The binder covered a mixed surface on phenylethanolamine N-methyltransferase from Perciformes: a strand with backbone groups open to pairing, a largely hydrophobic sheet face, and the surrounding loops.

Target sequence: VNRPQPLAHDALPSAGADCLVSSFCLESASPDLAAFTRALGHIGRLLRPGGHLLLIGALGITYYMAGDGVKIPTVPVNEAQVCASLKESGYTLIRLEVYTVPQDMNVGTDDAYGVFFVKAMKE

Starting minibinder, 68 residues: MSFLIPFPPGFNYKGKKMSKKERKALVKREKKLIKRARKKYGPTIVVEIPISFSEPIFEKMFKLVDDN

Structure prediction before any mutation:
Amino acid sequence: VNRPQPLAHDALPSAGADCLVSSFCLESASPDLAAFTRALGHIGRLLRPGGHLLLIGALGITYYMAGDGVKIPTVPVNEAQVCASLKESGYTLIRLEVYTVPQDMNVGTDDAYGVFFVKAMKE
Amino acid sequence: MSFLIPFPPGFNYKGKKMSKKERKALVKREKKLIKRARKKYGPTIVVEIPISFSEPIFEKMFKLVDDN
Repeated sequence: VNRPQPLAHDALPSAGADCLVSSFCLESASPDLAAFTRALGHIGRLLRPGGHLLLIGALGITYYMAGDGVKIPTVPVNEAQVCASLKESGYTLIRLEVYTVPQDMNVGTDDAYGVFFVKAMKE
Repeated sequence: MSFLIPFPPGFNYKGKKMSKKERKALVKREKKLIKRARKKYGPTIVVEIPISFSEPIFEKMFKLVDDN
């Protein structure tokens, strides 16, 4: 998956956005945990200091299936790694919630064990 | 049946290419989320990747926006 572009719903002020919503981008665009952490820092440049990140992503995912049968490799991260990456890239974690995938409900489109929902504030 | 992880843009959470009706519904849900985020966080909201979630995931997203 190519790196997504921000959607310009309003003109972006020079100080940065008030809130950034990023879903299922970082683990699909990063080859390893270090790159995942750097990507968090990069998207943080879009936020003003004190602005909020709403980050949603897949836990433990090593691949997902594109709709045309193409298998896309991903970087598996767990909850602790997500929290550490946020801290290391300049965010204060406000809330972490996890939705765990029951094993028998996986239809083979990816191998994630769950979905994380993060609210964090840019320091 | 899968309630989980969206595929790349243009595909629904079941891994199938989205119909025009599905895309319109997704845009409506995204606009609603952004409207709530503006009320809570301020006028300038950036979204990276159009959101294609199952309804339970959308509900958790709205809760995440609304909660402190």

All structures and outcomes came from computation rather than experiment. Each mutant was compared with the parent sequence, the best design up to that point. Mutations are always in the binder, and three-letter names denote target residues unless marked otherwise.

The first mutant changed leucine 4 to isoleucine, phenylalanine 11 to tyrosine, glycine 42 to phenylalanine and leucine 64 to glutamine. Only leucine 64, in the second helix, had been well engaged, against Leu54, Phe117, Val118 and Lys119. The mutant ranked far worse and had no reliable pose, plausibly because a polar amide suited that hydrophobic patch poorly.

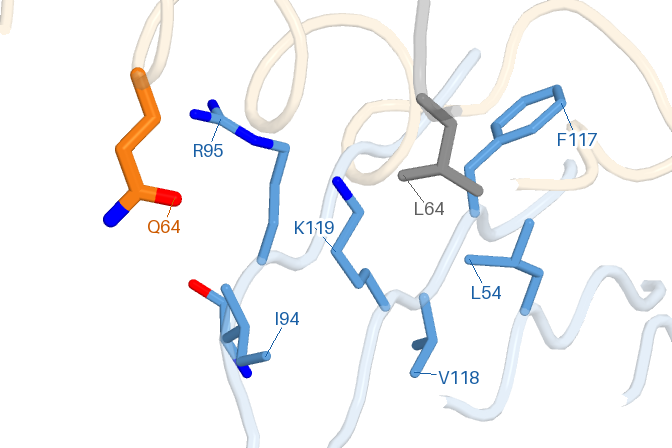
Leucine 64 to glutamine, overlaid on the parent pose near Leu54 and Phe117, with the old side chain gray, the new orange and target residues blue. These views use one predicted model apiece and draw its polar contacts as dashes; the text counts only contacts that most of the models share.

Phenylalanine 7 to leucine and lysine 60 to leucine altered a loop contact with Met65 and Thr109 and a helix contact with Tyr99 and Phe117. Predicted affinity fell. Leucine 60 kept both partners whereas leucine 7 held none, so the lost ring may have mattered.

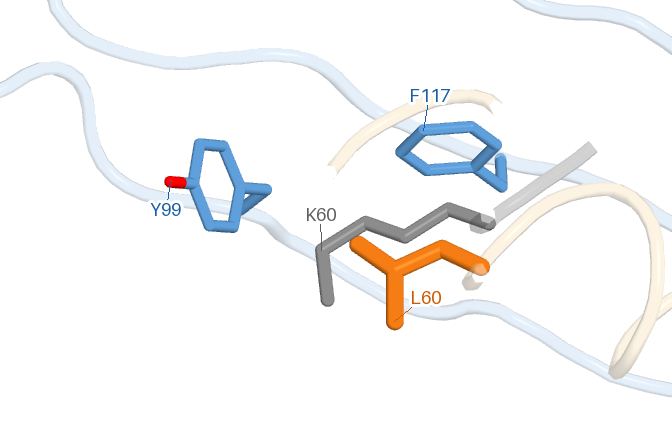
Lysine 60 to leucine, beside Tyr99 and Phe117.

Lysine 60 to arginine was paired with threonine 44 to lysine, in the binder's strand, where threonine had touched Leu12, Pro13 and Ala17 and paired its backbone with Asp18 and Cys19. This mutant ranked better and became the parent sequence. Both positions kept their partners apart from Leu12, and binder Val46 gained Pro13 and Ala17. Positive charge near Asp18 may have helped, although no salt bridge appeared.

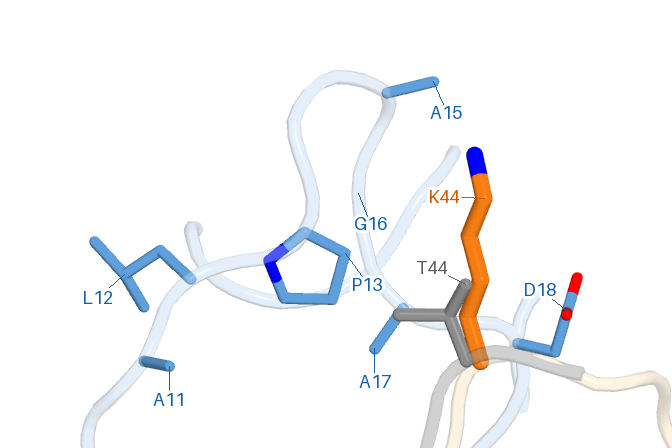
Threonine 44 to lysine, near Pro13, Ala17 and Asp18.

Next came phenylalanine 3 to glutamate, glycine 42 to lysine, isoleucine 45 to methionine and isoleucine 51 to histidine. The phenylalanine had rested on Val101, Ala112 and Val115, and isoleucine 45 on Cys19; the others only grazed the target. The mutant scored far below the parent sequence and could not be placed with confidence. Putting a charge at a hydrophobic contact was one possible cause.

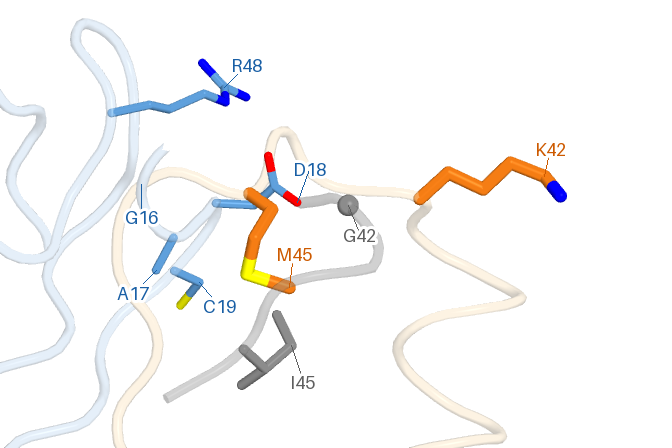
Isoleucine 45 to methionine and glycine 42 to lysine, overlaid on the parent pose near Asp18 and Cys19.

Glutamate 30 to leucine and proline 43 to alanine, both peripheral, accompanied isoleucine 45 to asparagine and valine 46 to arginine. These strand residues had covered Cys19, Pro13, Ala17 and Leu20. Predicted affinity fell steeply, and no dependable pose emerged. Polar side chains probably fitted badly where the two strands met.

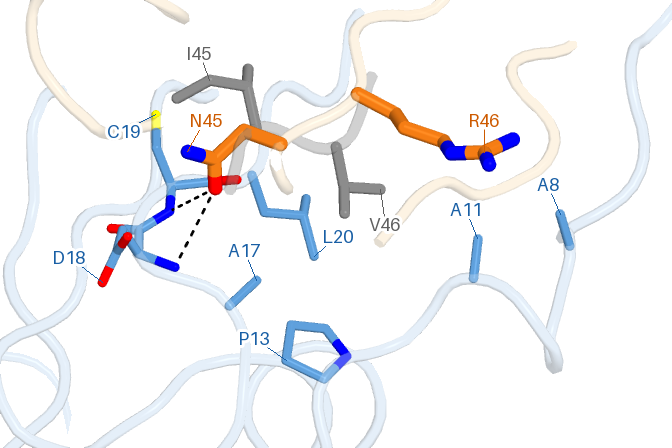
Valine 46 to arginine and isoleucine 45 to asparagine, near Ala17, Cys19 and Leu20.

Another mutant combined phenylalanine 11 to tyrosine, valine 47 to alanine, isoleucine 49 to alanine and aspartate 67 to serine. The first two positions had made little or no contact, the isoleucine had touched Cys25, and the aspartate's backbone had bonded to Lys119. It was a better predicted binder, and all four mutations were carried forward. Alanine 49 let go of Cys25, while serine 67 met Arg95 and added a hydrogen bond to Lys119. That bond may have contributed, but no mutation was tested alone.

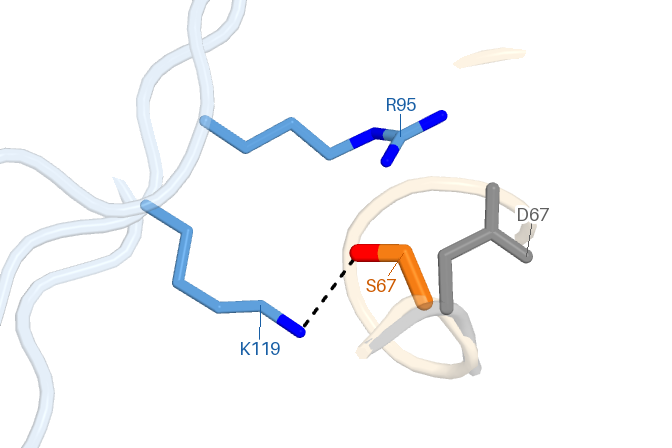
Aspartate 67 to serine, beside Arg95 and Lys119.

Valine 46 to isoleucine enlarged a residue lying against Leu7, Ala17 and Leu20, while isoleucine 57 to valine trimmed one against Tyr99, Val115 and Phe117. The ranking was about the same, so the parent sequence stayed. Position 46 exchanged Leu7 for the target's Leu46, and position 57 kept only Phe117. Modest hydrophobic swaps seemed tolerable, unless their effects cancelled.

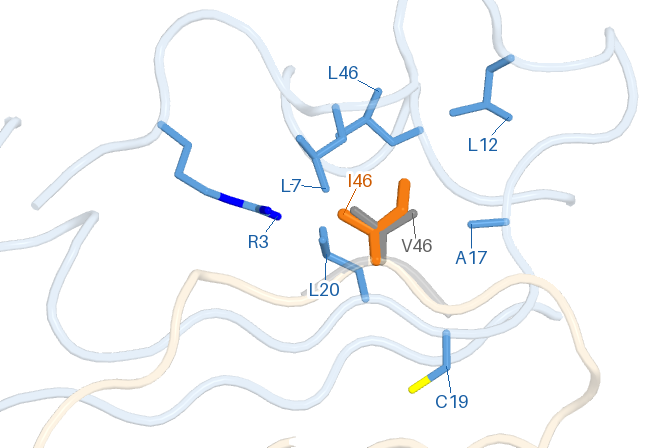
Valine 46 to isoleucine, among the target's Leu7, Ala17, Leu20 and Leu46.

Leucine 4 to serine changed a marginal loop contact, and leucine 64 to asparagine changed the residue seated on Leu54, Ile56, Phe117 and Val118. The mutant ranked far worse, with its placement uncertain. Like glutamine, asparagine presumably could not reproduce leucine's nonpolar packing.

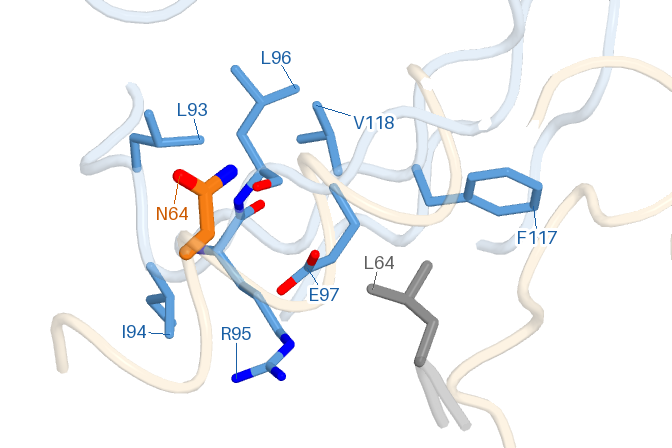
Leucine 64 to asparagine, overlaid on the parent pose near Arg95, Phe117 and Val118.

Isoleucine 45 to leucine and alanine 47 to proline, at lightly engaged strand positions, came with glutamate 48 to valine and serine 67 to glycine. The glutamate had hydrogen-bonded to Ser22 and Ser23, and serine 67 to Lys119. The mutant was predicted to bind worse. Leucine 45 and valine 48 gained packing against Val21, which apparently did not repay the lost side-chain hydrogen bonds.

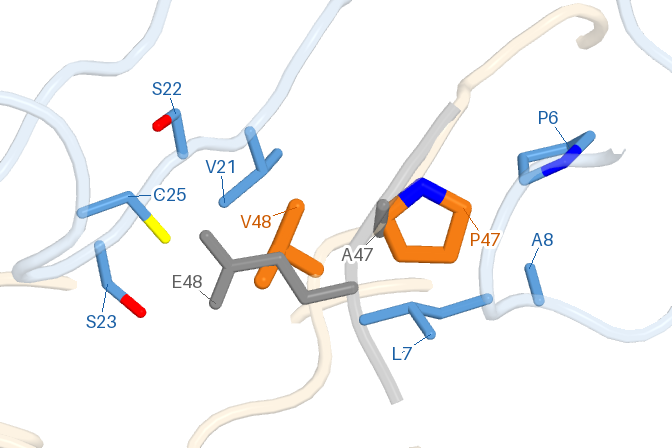
Glutamate 48 to valine and alanine 47 to proline, near Val21, Ser22 and Ser23.

Isoleucine 5 to leucine and methionine 61 to arginine affected a loop contact with Phe24 and a helix contact with Ile56 and Phe117. Predicted affinity dropped sharply, and no convincing complex formed. Pressing a charge against the hydrophobic sheet seemed the likelier cause.

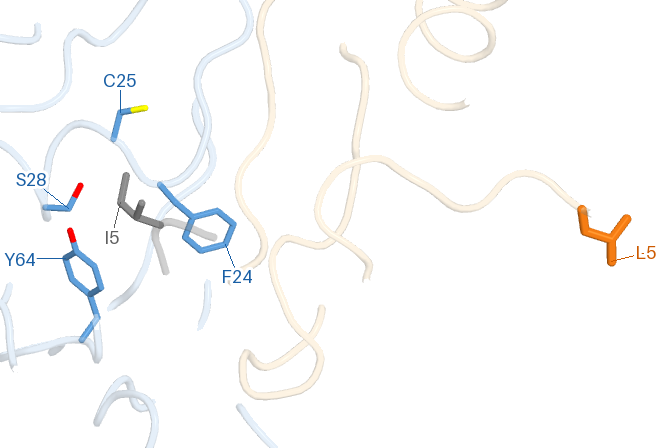
Isoleucine 5 to leucine, overlaid on the parent pose near Phe24 and Tyr64.

Leucine 4 to isoleucine was then joined by tyrosine 41 to phenylalanine, glutamate 48 to methionine and arginine 60 to phenylalanine. The tyrosine, in the first helix, had hydrogen-bonded to Lys119 and the glutamate to Ser22 and Ser23, while the arginine lay on Tyr99 and Phe117. The mutant scored below the parent sequence. Packing at positions 41 and 60 survived, but those hydrogen bonds vanished, again suggesting that nonpolar contact could not replace them.

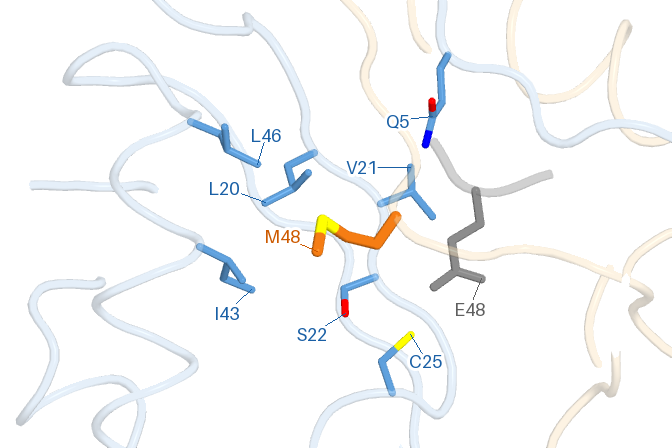
Glutamate 48 to methionine, near Leu20, Val21 and Ser22.

Leucine 4 to isoleucine recurred with lysine 44 to valine, replacing a side chain that lay along Pro13, Ala17 and Asp18. This was a poorer predicted binder. The pose shifted, valine 44 touched only Cys19, and positions 44 and 46 lost backbone bonds. The lysine may have helped keep the strands aligned.

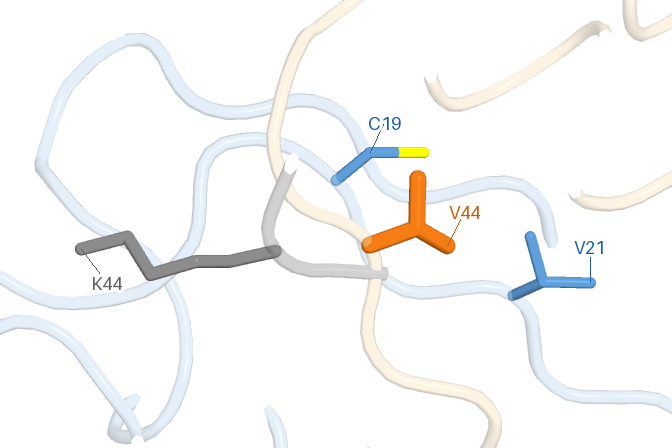
Lysine 44 to valine near Cys19 and Val21, with the parent overlaid on the mutant's pose.

Tyrosine 41 to arginine replaced the ring lodged against Cys19, His52, Leu54 and Lys119, and glutamate 48 to asparagine shortened the partner of Ser22 and Ser23. The mutant ranked far worse and lacked a credible pose. Arginine may have sacrificed ring packing while repelling Lys119.

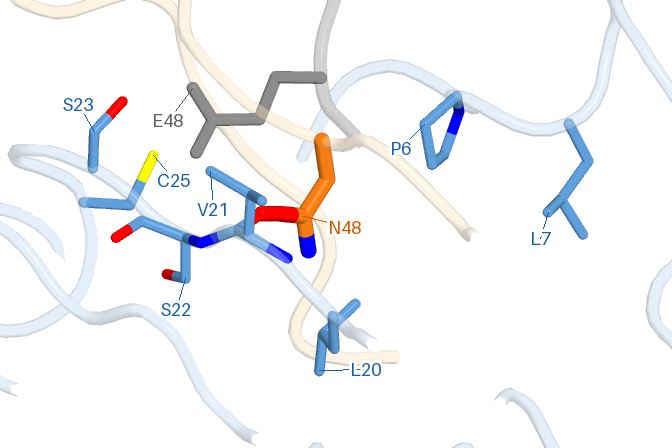
Glutamate 48 to asparagine, near Ser22, Ser23 and Cys25.

Lysine 44 to isoleucine, alanine 47 to leucine, glutamate 48 to aspartate and arginine 60 to alanine altered contacts running from Pro13 to Cys25, as well as those with Tyr99 and Phe117. Predicted affinity fell a long way. In a shifted pose, isoleucine 44 paired with Asp10, leucine 47 paired with Val21 and Ser23, and alanine 60 lost Tyr99. As with valine, a branched hydrophobic residue at 44 may have favored a different strand alignment.

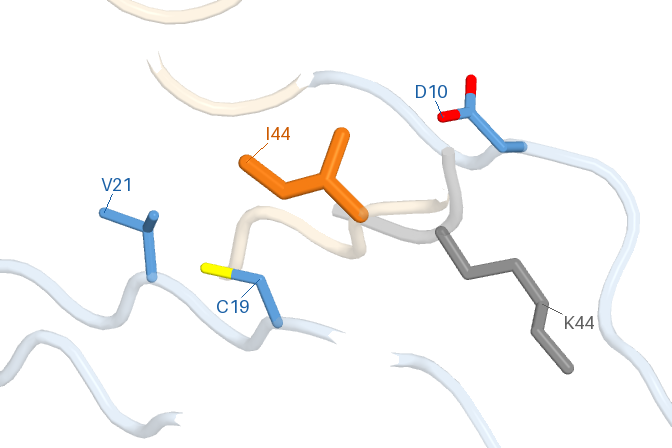
Lysine 44 to isoleucine near Asp10, Cys19 and Val21, with the parent overlaid on the mutant's pose.

Lysine 44 to arginine, beside Asp18, was combined with isoleucine 57 to valine, over Tyr99, Val115 and Phe117. The mutant scored about level with the parent sequence and was not kept. Arginine preserved the backbone pairing and added a salt bridge to Asp18 and a hydrogen bond to Gly16. Its closeness to Arg48, or valine's reduced packing, may have offset these gains.

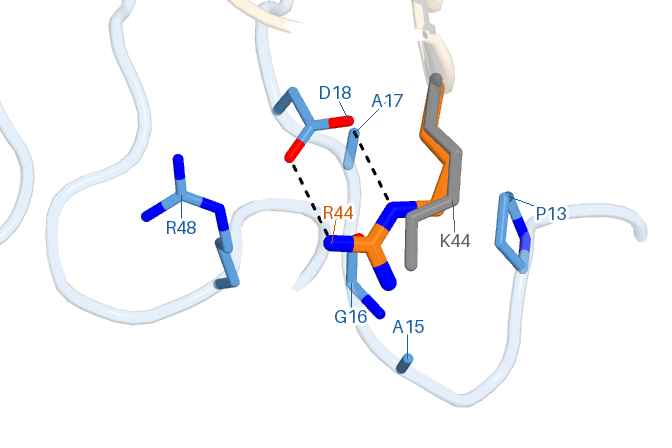
Lysine 44 to arginine, near Gly16, Asp18 and Arg48.

Methionine 61 to glutamine and leucine 64 to valine changed neighboring helix turns that shared Ile56 and Phe117. The mutant was predicted to bind far worse, and its position was unresolved. Added polarity and shorter reach probably undermined the same hydrophobic patch.

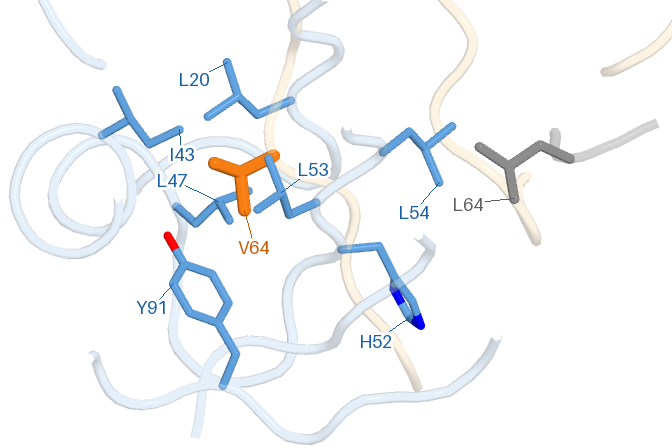
Leucine 64 to valine, overlaid on the parent pose near His52 and Leu54.

Leucine 4 to histidine altered a glancing contact with Phe24, Thr109 and Asp110, while leucine 64 to alanine shortened the side chain over Leu54 and Phe117. The mutant ranked far worse. The binder shifted and alanine 64 merely brushed Lys119, suggesting that this position needed bulk as well as nonpolar character.

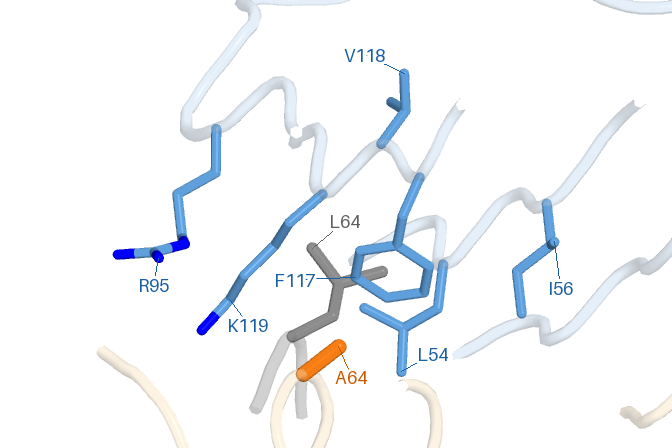
Leucine 64 to alanine, near Leu54, Ile56, Phe117 and Lys119.

Proline 56 to leucine and arginine 60 to proline replaced second-helix residues that both touched Tyr99. Predicted affinity fell greatly, leaving no trustworthy pose. Proline, which lacks a backbone amide hydrogen, probably disrupted the helix at position 60.

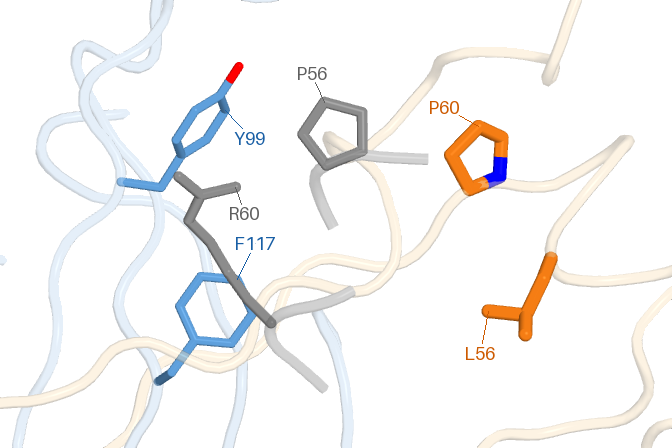
Proline 56 to leucine and arginine 60 to proline, overlaid on the parent pose near Tyr99 and Phe117.

Phenylalanine 3 to tyrosine modified a ring touching Phe24 and Met105, and leucine 64 to histidine revisited the Leu54 and Phe117 patch. The mutant scored far below the parent sequence, without a well-defined pose. A poor fit of the polar histidine ring would agree with the other replacements at 64, although tyrosine could have contributed.

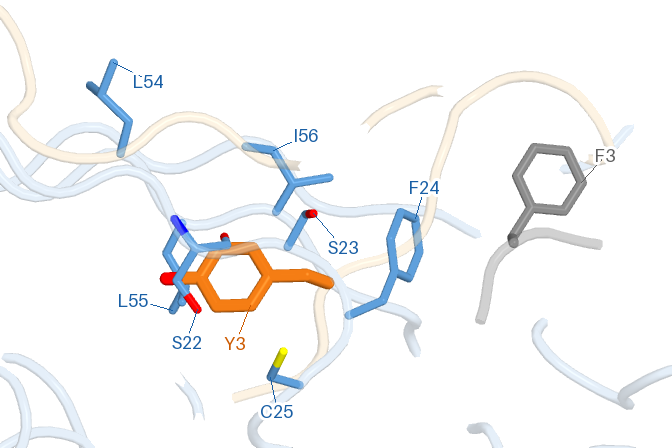
Phenylalanine 3 to tyrosine, overlaid on the parent pose near Ser23, Phe24 and Ile56.

The best design overall carried phenylalanine 11 to tyrosine, threonine 44 to lysine, valine 47 to alanine, isoleucine 49 to alanine, lysine 60 to arginine and aspartate 67 to serine. It ranked better than the starting design, and its interface was predicted with confidence.

Final sequence: MSFLIPFPPGYNYKGKKMSKKERKALVKREKKLIKRARKKYGPKIVAEAPISFSEPIFERMFKLVDSN

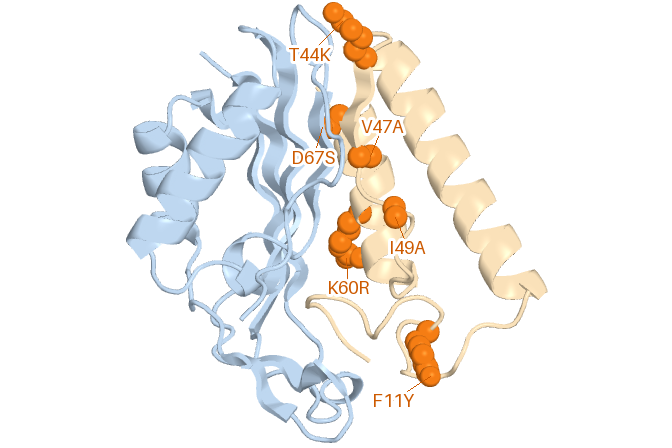
The final complex, with the target pale blue, the binder pale orange and side chains that differ from the start as orange spheres.

The predictions favored a binder that paired a strand with Asp18 to Val21 and laid a helix across Leu54, Ile56 and Phe117. On that helix they favored binder Leu64 and Met61, a branched hydrophobic residue at 57 and a long side chain such as arginine at 60. Every mutant lacking leucine 64 ranked far worse, although each carried at least one other mutation. Along the strand they favored lysine or arginine at 44 and valine or isoleucine at 46. Around this core, binder Tyr41 and Ser67 hydrogen-bonded to the target's Lys119, binder Glu48 engaged the target's Ser22 and Ser23, and binder Phe3 and Ile5 covered the target's Phe24. The predictions argued against polar or undersized residues over the sheet, proline within the helix, branched hydrophobic residues at 44, and trading the flanking hydrogen bonds for nonpolar contact.